Q: What are the two sequences?

A: The target is a 4'-phosphopantetheinyl transferase domain-containing protein from Basidiomycota: MLVGVGVDLVHLARVRSLCSRRTPLKLASRILSTQELDHYTHTAHTLDQQHHYLALRWAAKEAAYKALYPHCKPTWKDLAVSKPARSPKPALAWATDSSFVDPHLAHLAMHLSISHDNDHLVAFVVVEQRQP

The starting binder is a nanobody: QVQLQESGGGLVQAGGSLRLSCTASGRTFSIELMGWFRQAPGKEREFVATVHLSAGLTDYADSVKGRFTISRDNAKNTVYLQMNSLKPEDTAVYYCAALDPGFGRDPDDFDYWGQGTQVTVSS

In silico complex, binder last:
């Protein structure tokens, strides 16, 4: 059963502006789950890599929130984007250290698609309820 | 930098209504979430309500659901809190807050705060 659909468009200039007012690490600490933050510090070394890393997670998590609303209302820290081994694309999941306990979490499947062109990134999320 | 200005607080009888306003000025184009927190004397600041400015998605504390309504006027950079069926336990200083970016209810995550407006509900 389809629970919801969410889309979000992020202009990388906005991410760059936020990073210049804060630091990339401070913005990352707000957006990223604990495991994502650890991955970020080990993989995103240039400012451009940092901006793209954050923009992708921002767009994905905002799209996810829109798809889940009002069924559930996770924080940014409750969600994680990773690239599973042998997968051609990133995947959206509940963060492994999340204390967000909702009886529907085991029955939700979250599907993510990302596209970008020039200075824009779009995330599209579909949430479906698996059979209980 | 963003400045938030609250208005509309005051004294009201139990069962009555008030409407709070919060207007944002300055670098407002990047704000994603605005809302209200409240603090009673000797207590921690607590979440009341938020609205996502672009998508209109709302969130409410359980204690105010059905009684309070948050709304927005993006043309005026203003959010409103309509408070109906007020109870003495709603007595607090109400703070407008803004978050850039994100979602949530944790006051420690909010970037900008107003000065607060007193709401007093007499029994």
């Amino acid at each position: 059963m389809l629970v919801g659909v969410g889309v979000d468009l992020v202009h990388l200039a906005r991410v760059r502006s936020l990073c210049s007012r804060r630091t990339p690490l401070k913005l990352a600490s707000r957006i990223l789950s604990t495991q994502e933050l650890d991955h970020y510090t080990h993989t995103a070394h240039t400012l451009d890599q940092q901006h793209h890393y954050l923009a992708l997670r921002w767009a994905a998590k905002e799209a996810a929130y829109k798809a889940l609303y009002p069924h559930c209302k996770p924080t940014w820290k409750d969600l994680a984007v990773s690239k599973p081994a042998r997968s051609p694309k990133p995947a959206l999941a509940w963060a492994t250290d999340s204390s967000f306990v909702d009886p529907h979490l085991a029955h939700l499947a979250m599907h993510l698609s990302i596209s970008h062109d020039n200075d824009h990134l779009v995330a599209f999320v579909v949430v479906e309820q698996r059979q209980p | 930098q963003v400045q938030l200005q609250e208005s509309g607080g005051g004294l009201v009888q139990a069962g009555g209504s008030l409407r709070l306003s919060c207007t944002a000025s300055g670098r407002t184009f990047s704000i994603e979430l605005m809302g209200w927190f409240r603090q009673a004397p000797g207590k921690e600041r607590e979440f009341v309500a938020t609205v996502h400015l672009s998508a209109g998605l709302t969130d409410y504390a359980d204690s105010v659901k059905g009684r309070f309504t948050i709304s927005r006027d993006n043309a005026k950079n203003t959010v409103y809190l309509q408070m109906n069926s007020l109870k003495p336990e709603d007595t607090a200083v109400y703070y407008c807050a803004a978050l850039d970016p994100g979602f949530g209810r944790d006051p420690d995550d909010f970037d900008y705060w107003g000065q607060g407006t007193q709401v007093t509900v007499s029994s």

Residues are numbered sequentially along each chain, not by an antibody scheme. All structures and binding outcomes here are computed, not measured.

Q: What is the site like?

A: It is mostly helical. The target offers basic R14, R21, R22, R30, K66 and K73, acidic E62, and greasy or aromatic L18, L27, W58, Y65, Y69 and W76. All three of the nanobody's binding loops, the CDRs, reach it.

Q: Binder I31 in CDR1 grazes target R14, and T58 in CDR2 hydrogen-bonds to target Y69 and K73. Say whether I31L/T58V raises predicted binding.

A: It doesn't; predicted binding is flat, so the starting design remains the current lead. L31 has no lasting contact, and V58 keeps only the backbone bond to Y69. The threonine hydroxyl seems dispensable.

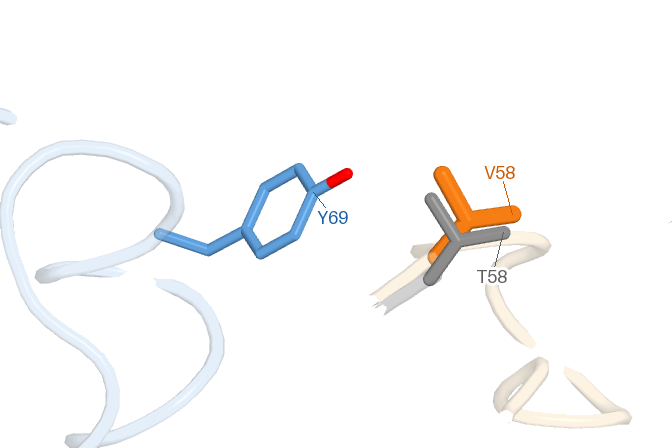
T58V beside target Y69, with the old side chain gray, the new one orange and target residues blue. These views use one predicted model apiece and draw its polar contacts as dashes; some don't hold up in repeat predictions, and the text doesn't count them.

Q: Binder E32 in CDR1 forms a salt bridge with target R14 but lies near the like-charged E62. D111 in CDR3 pairs with target R22 and R30. Should E32Y/D111T be considered a predicted gain-of-binding variant?

A: No, it loses binding in the model. Y32 hydrogen-bonds to R14 and leans on W58 and E62, while T111 hydrogen-bonds to R22. These contacts may not repay the lost salt bridges.

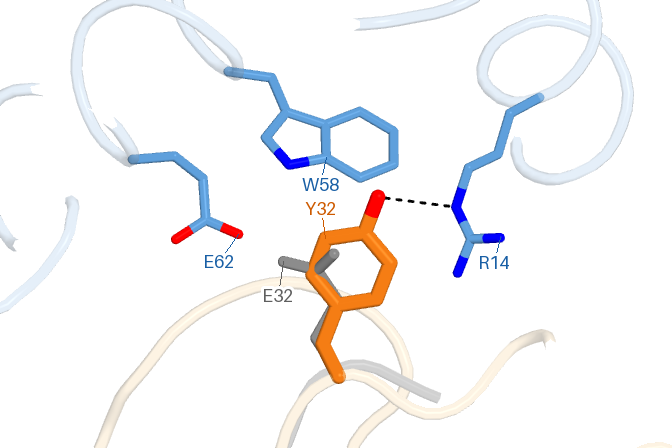
E32Y with target R14, W58 and E62.

Q: Binder E32 again sits between target R14 and E62, and F103 in CDR3 rests against target E62, Y65 and W76. Is the E32V/F103H variant predicted to be a stronger binder?

A: Yes, far stronger by prediction, and it becomes the current lead. H103 keeps those neighbors and adds a hydrogen bond to E62, while V32 makes only light contacts. Binder F29 settles against target R14 and S17, though binder S30 loses its backbone bond to R14. Giving E62 a polar partner and removing a nearby acid could both help.

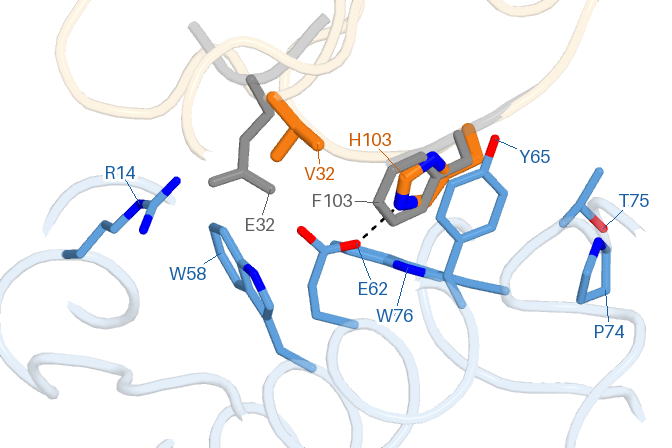
F103H and E32V among target R14, W58, E62, Y65 and W76.

Q: Binder F29 in CDR1 now lies against target R14 and S17, and D111 still pairs with target R22 and R30. Say whether F29D/D111N raises predicted binding.

A: It doesn't; it lowers it sharply, and the model cannot place the binder reliably. Aspartate might seem suited to R14, but it probably cannot replace the ring's broad surface. D111N could also contribute.

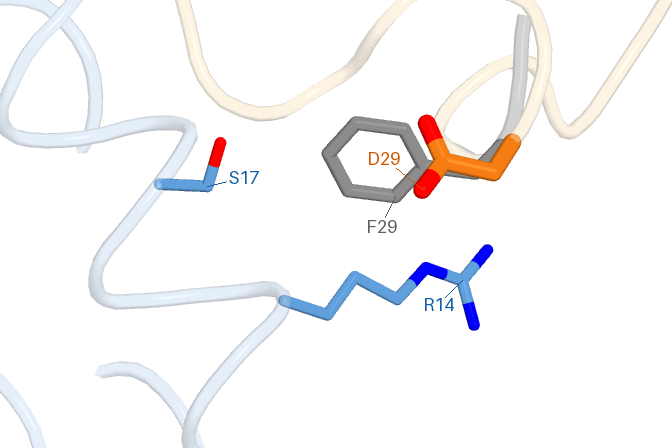
F29D near target R14 and S17, overlaid on the earlier design's pose.

Q: Beside F29, binder S30 touches target L18 and hydrogen-bonds to target R21. Should F29D/S30G be considered a predicted gain-of-binding variant?

A: No, it suffers a large predicted loss. The binder sits differently, and neither new residue holds a contact. This stretch of CDR1 may help set the orientation.

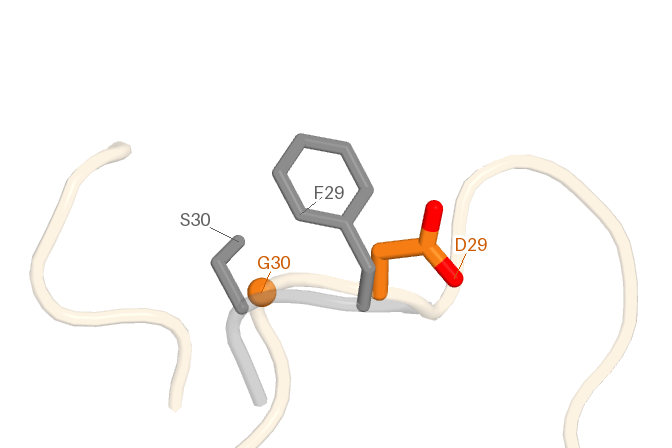
S30G and F29D, with the old and new binders superimposed.

Q: Take the same binder pair, F29 against target R14 and S17, and S30 against L18 and R21. Is the F29L/S30H variant expected to bind more strongly?

A: No, it's a far weaker binder in the prediction. The pose changes again, leaving both residues without a stable partner. Leucine may lack the ring's shape, or histidine may be too bulky for serine's place.

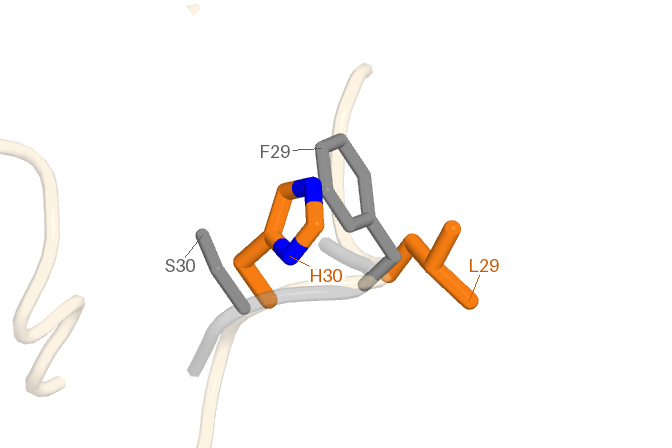
S30H and F29L, with the old and new binders superimposed.

Q: In CDR3, binder F110 has no regular target contact, and D111 has its salt bridges to target R22 and R30. Say whether F110Y/D111N raises predicted binding.

A: It does, and this becomes the current lead. Y110 stays off the target, N111 only brushes the arginines, and binder Y112 gains a hydrogen bond to R22. Binder S30 and D100 lose their bonds to target R21, and binder H52 eases off target E62. The contacts don't explain the gain. Since D111N is tolerated here, F29D looks the likelier culprit in round four.

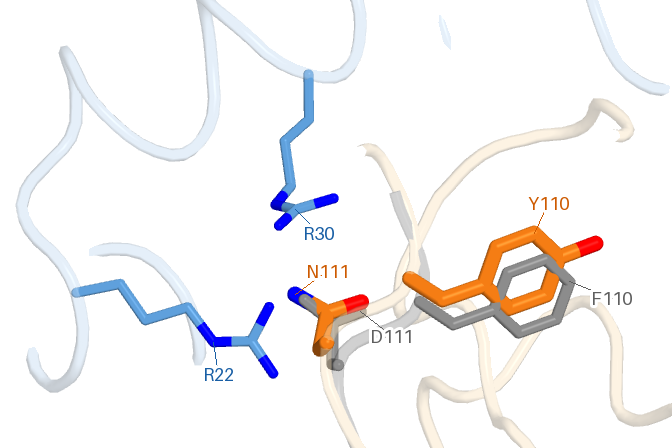
D111N and F110Y with target R22 and R30.

Q: Binder V32 now rests on target W76, and Y112 in CDR3 bonds to target R22. Should V32T/Y112A be considered a predicted gain-of-binding variant?

A: No, computed binding is neutral, and the current lead stands. T32 skims target E62 and W76, and A112 loses contact. Threonine's valine-like shape probably suffices, and the bond to R22 seems expendable.

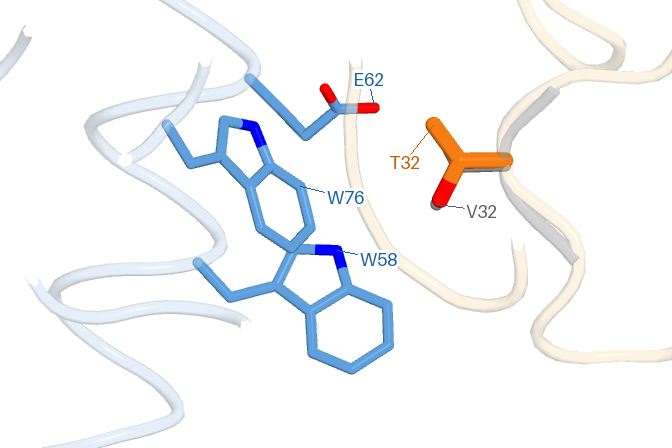
V32T beside target W58, E62 and W76.

Q: In CDR2, binder L57 nestles against target Y65, K66 and Y69, and the backbone of T58 bonds to Y69. Is the L57F/T58N variant predicted to be a stronger binder?

A: No, it's predicted to be weaker. N58 keeps the backbone bond, but F57 reaches only K66 and Y69. A rigid ring may fit this patch less well than branched leucine.

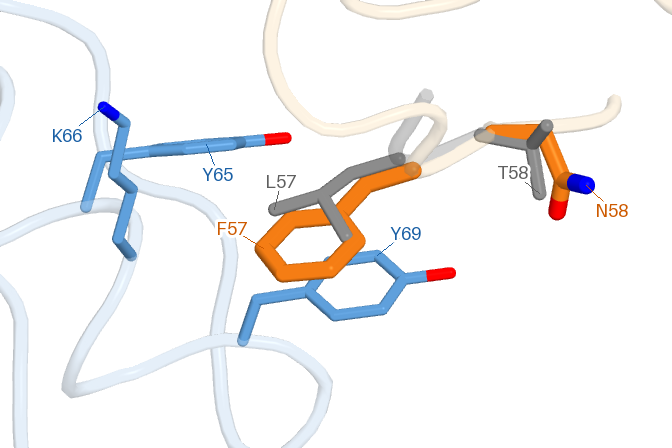
L57F and T58N with target Y65, K66 and Y69.

Q: In CDR3, binder D100 holds target R22 through a salt bridge and a backbone hydrogen bond, and G104 lightly touches target T75. Say whether D100G/G104H raises predicted binding.

A: It doesn't; predicted binding drops steeply, with no trustworthy placement. Glycine at 100 removes the charge facing R22, and histidine at 104 may hinder the loop's turn. Either could be responsible.

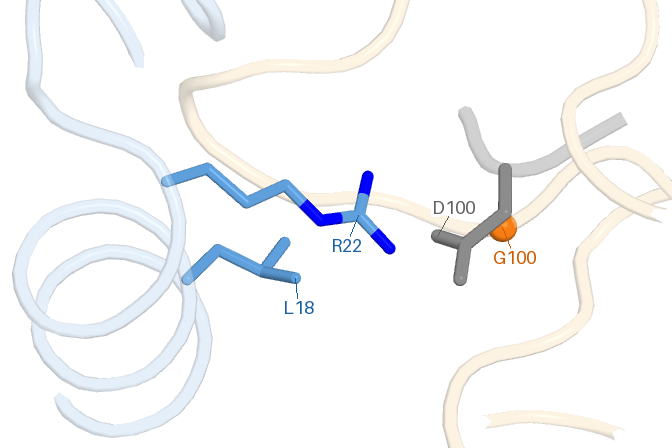
D100G near target L18 and R22, overlaid on the earlier design's pose.

Q: Binder S30 touches target L18, while H103 bonds to target E62 and lies against Y65 and W76. Should S30V/H103K be considered a predicted gain-of-binding variant?

A: No, it loses heavily in the prediction, and its pose is uncertain. Lysine could pair with E62 in principle, but it lacks a ring and adds positive charge near a basic surface. S30V may share the blame.

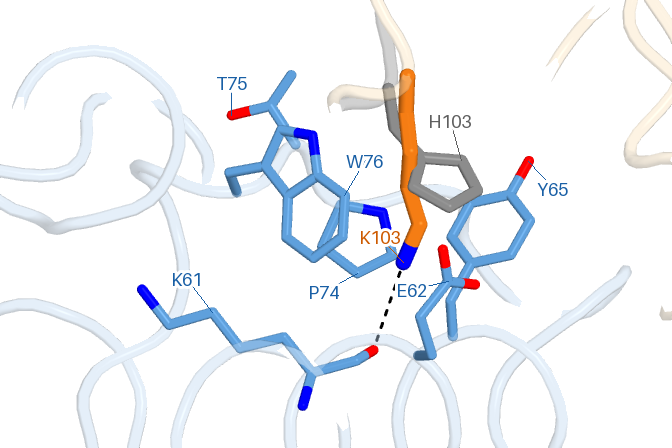
H103K among target K61, E62, Y65 and W76.

Q: Binder L57 contacts target Y65, K66 and Y69, and the backbone of D109 in CDR3 bonds to target R30. Is the L57V/D109Q variant expected to bind more strongly?

A: No, it's expected to be much weaker, and no reliable complex emerges. Valine may be too short for the patch. Glutamine could keep a backbone bond, but it removes an acid near R30.

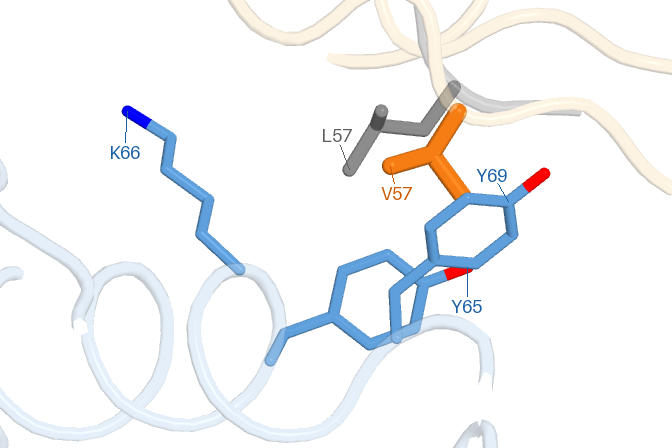
L57V with target Y65, K66 and Y69.

Q: Binder D59 in CDR2 forms a salt bridge with target K73, and Y112 bonds to target R22. Say whether D59T/Y112R raises predicted binding.

A: It doesn't; it lowers it greatly, and the model settles on no dependable pose. One swap removes K73's partner and the other puts an arginine near R22, so both plausibly work against this positive surface.

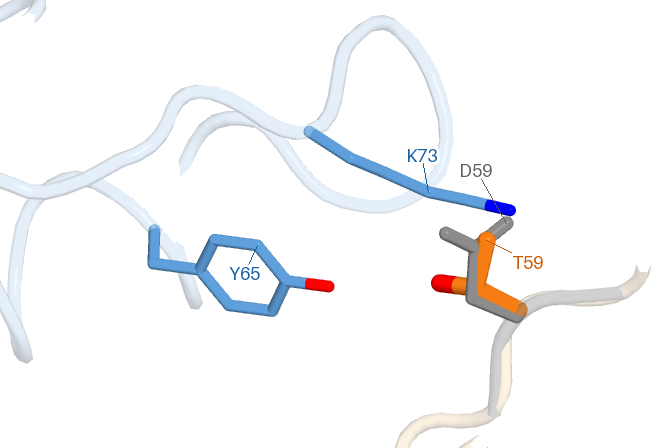
D59T near target Y65 and K73, overlaid on the earlier design's pose.

Q: Binder T58 has its backbone bond to target Y69, and Y112 its hydrogen bond to target R22. Should T58S/Y112H be considered a predicted gain-of-binding variant?

A: Yes, it gains binding in the model and becomes the current lead. S58 keeps the backbone bond, and H112 only grazes R22. Binder F29 picks up target L18, and binder H52 again presses against target E62. The benefit may come from a subtle reseating, which can't be credited to either swap alone.

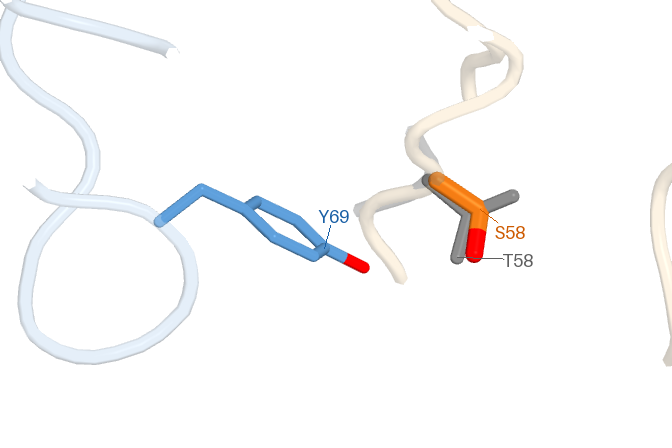
T58S beside target Y69.

Q: Binder S58 bonds through its backbone to target Y69, and H103 bonds to target E62 beside Y65 and W76. Is the S58A/H103F variant predicted to be a stronger binder?

A: No, it's far weaker by prediction. A58 retains the backbone bond. F103 lies against target Y65, T75 and W76 but no longer engages E62. That suggests histidine's hydrogen bond matters, consistent with round three, although neither round changes 103 alone.

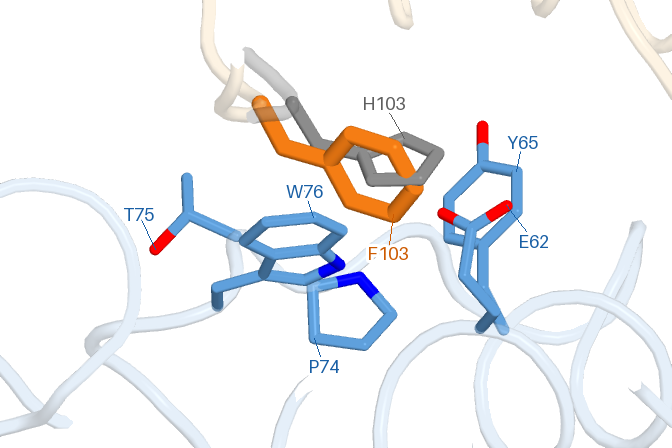
H103F among target E62, Y65, T75 and W76.

Q: Binder R27 in CDR1 lies against target R21 despite their like charges, and P101 in CDR3 tucks against target L27, W58 and W76. Say whether R27G/P101A raises predicted binding.

A: It doesn't; the predicted loss is large. G27 makes no lasting contact, and A101 keeps only W58. Binder S30 and V32 find new contacts, but V32 leaves W76, F29 leaves target L18, and D100 loses its backbone bond to target R22. Proline probably both fills the hydrophobic patch and braces the loop, and any relief from repulsion fails to compensate.

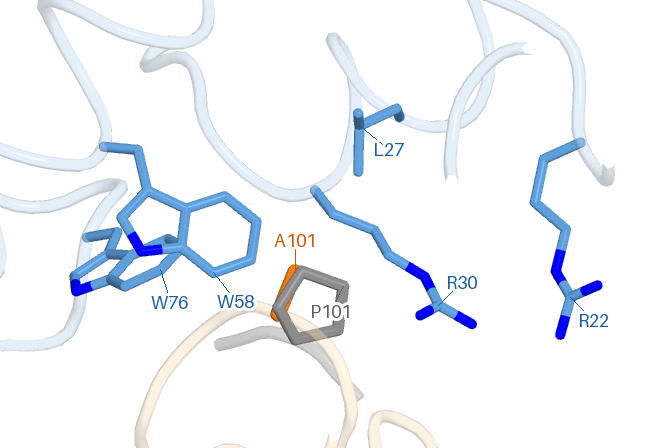
P101A with target L27, W58 and W76.

Q: In CDR3, binder G102 brushes target W76, next to H103 and its contacts with target E62, Y65 and W76. Should G102L/H103R be considered a predicted gain-of-binding variant?

A: No, it loses a great deal of predicted binding, and its placement is unreliable. Leucine may crowd the loop, while arginine, like lysine, may be a poor substitute for a compact ring.

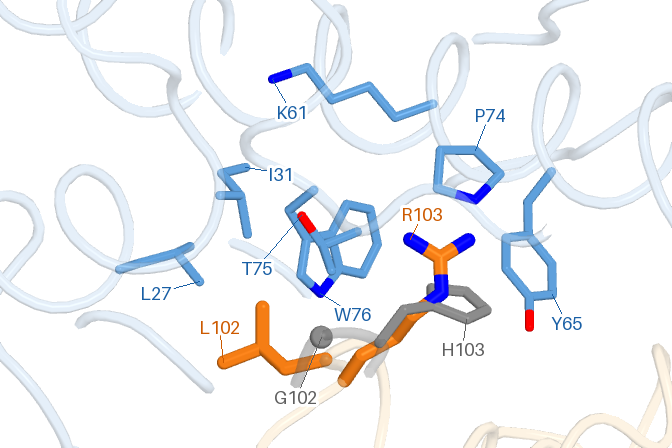
H103R and G102L among target L27, K61, Y65 and W76.

Q: Which design comes out best overall?

A: The one from round fourteen, carrying E32V/T58S/F103H/F110Y/D111N/Y112H. It is predicted to bind far better than the start, with a confidently modelled interface.

Its sequence is: QVQLQESGGGLVQAGGSLRLSCTASGRTFSIVLMGWFRQAPGKEREFVATVHLSAGLSDYADSVKGRFTISRDNAKNTVYLQMNSLKPEDTAVYYCAALDPGHGRDPDDYNHWGQGTQVTVSS

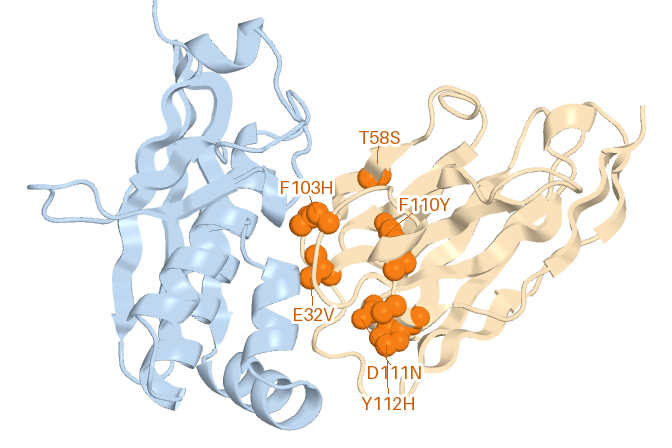
The final complex, with the target pale blue, the binder pale orange and side chains that differ from the start as orange spheres.

Q: What does this target want from a binder?

A: Because swaps come in pairs, individual preferences are inferences. At the center of CDR3, the predictions favor proline at 101 against target L27, W58 and W76, and histidine at 103, a ring that lies against target Y65 and W76 while bonding to E62. The flanking glycines at 102 and 104 seem best kept.

In CDR1, they favor phenylalanine at 29 against target R14 and L18, serine at 30, and a small neutral residue such as valine or threonine at 32. In CDR2, they favor keeping H52 on target E62, leucine at 57 against target Y65, K66 and Y69, and serine at 58, whose backbone bonds to Y69.

Acids are favored selectively: D59 facing target K73, D100 facing R22, and possibly D109 near R30. The best design does without those at 32 and 111, and carries tyrosine at 110 and histidine at 112 for reasons the contacts leave unclear. The predictions disfavor lysine or arginine at 103, arginine at 112, resizing L57, and replacing F29 or P101.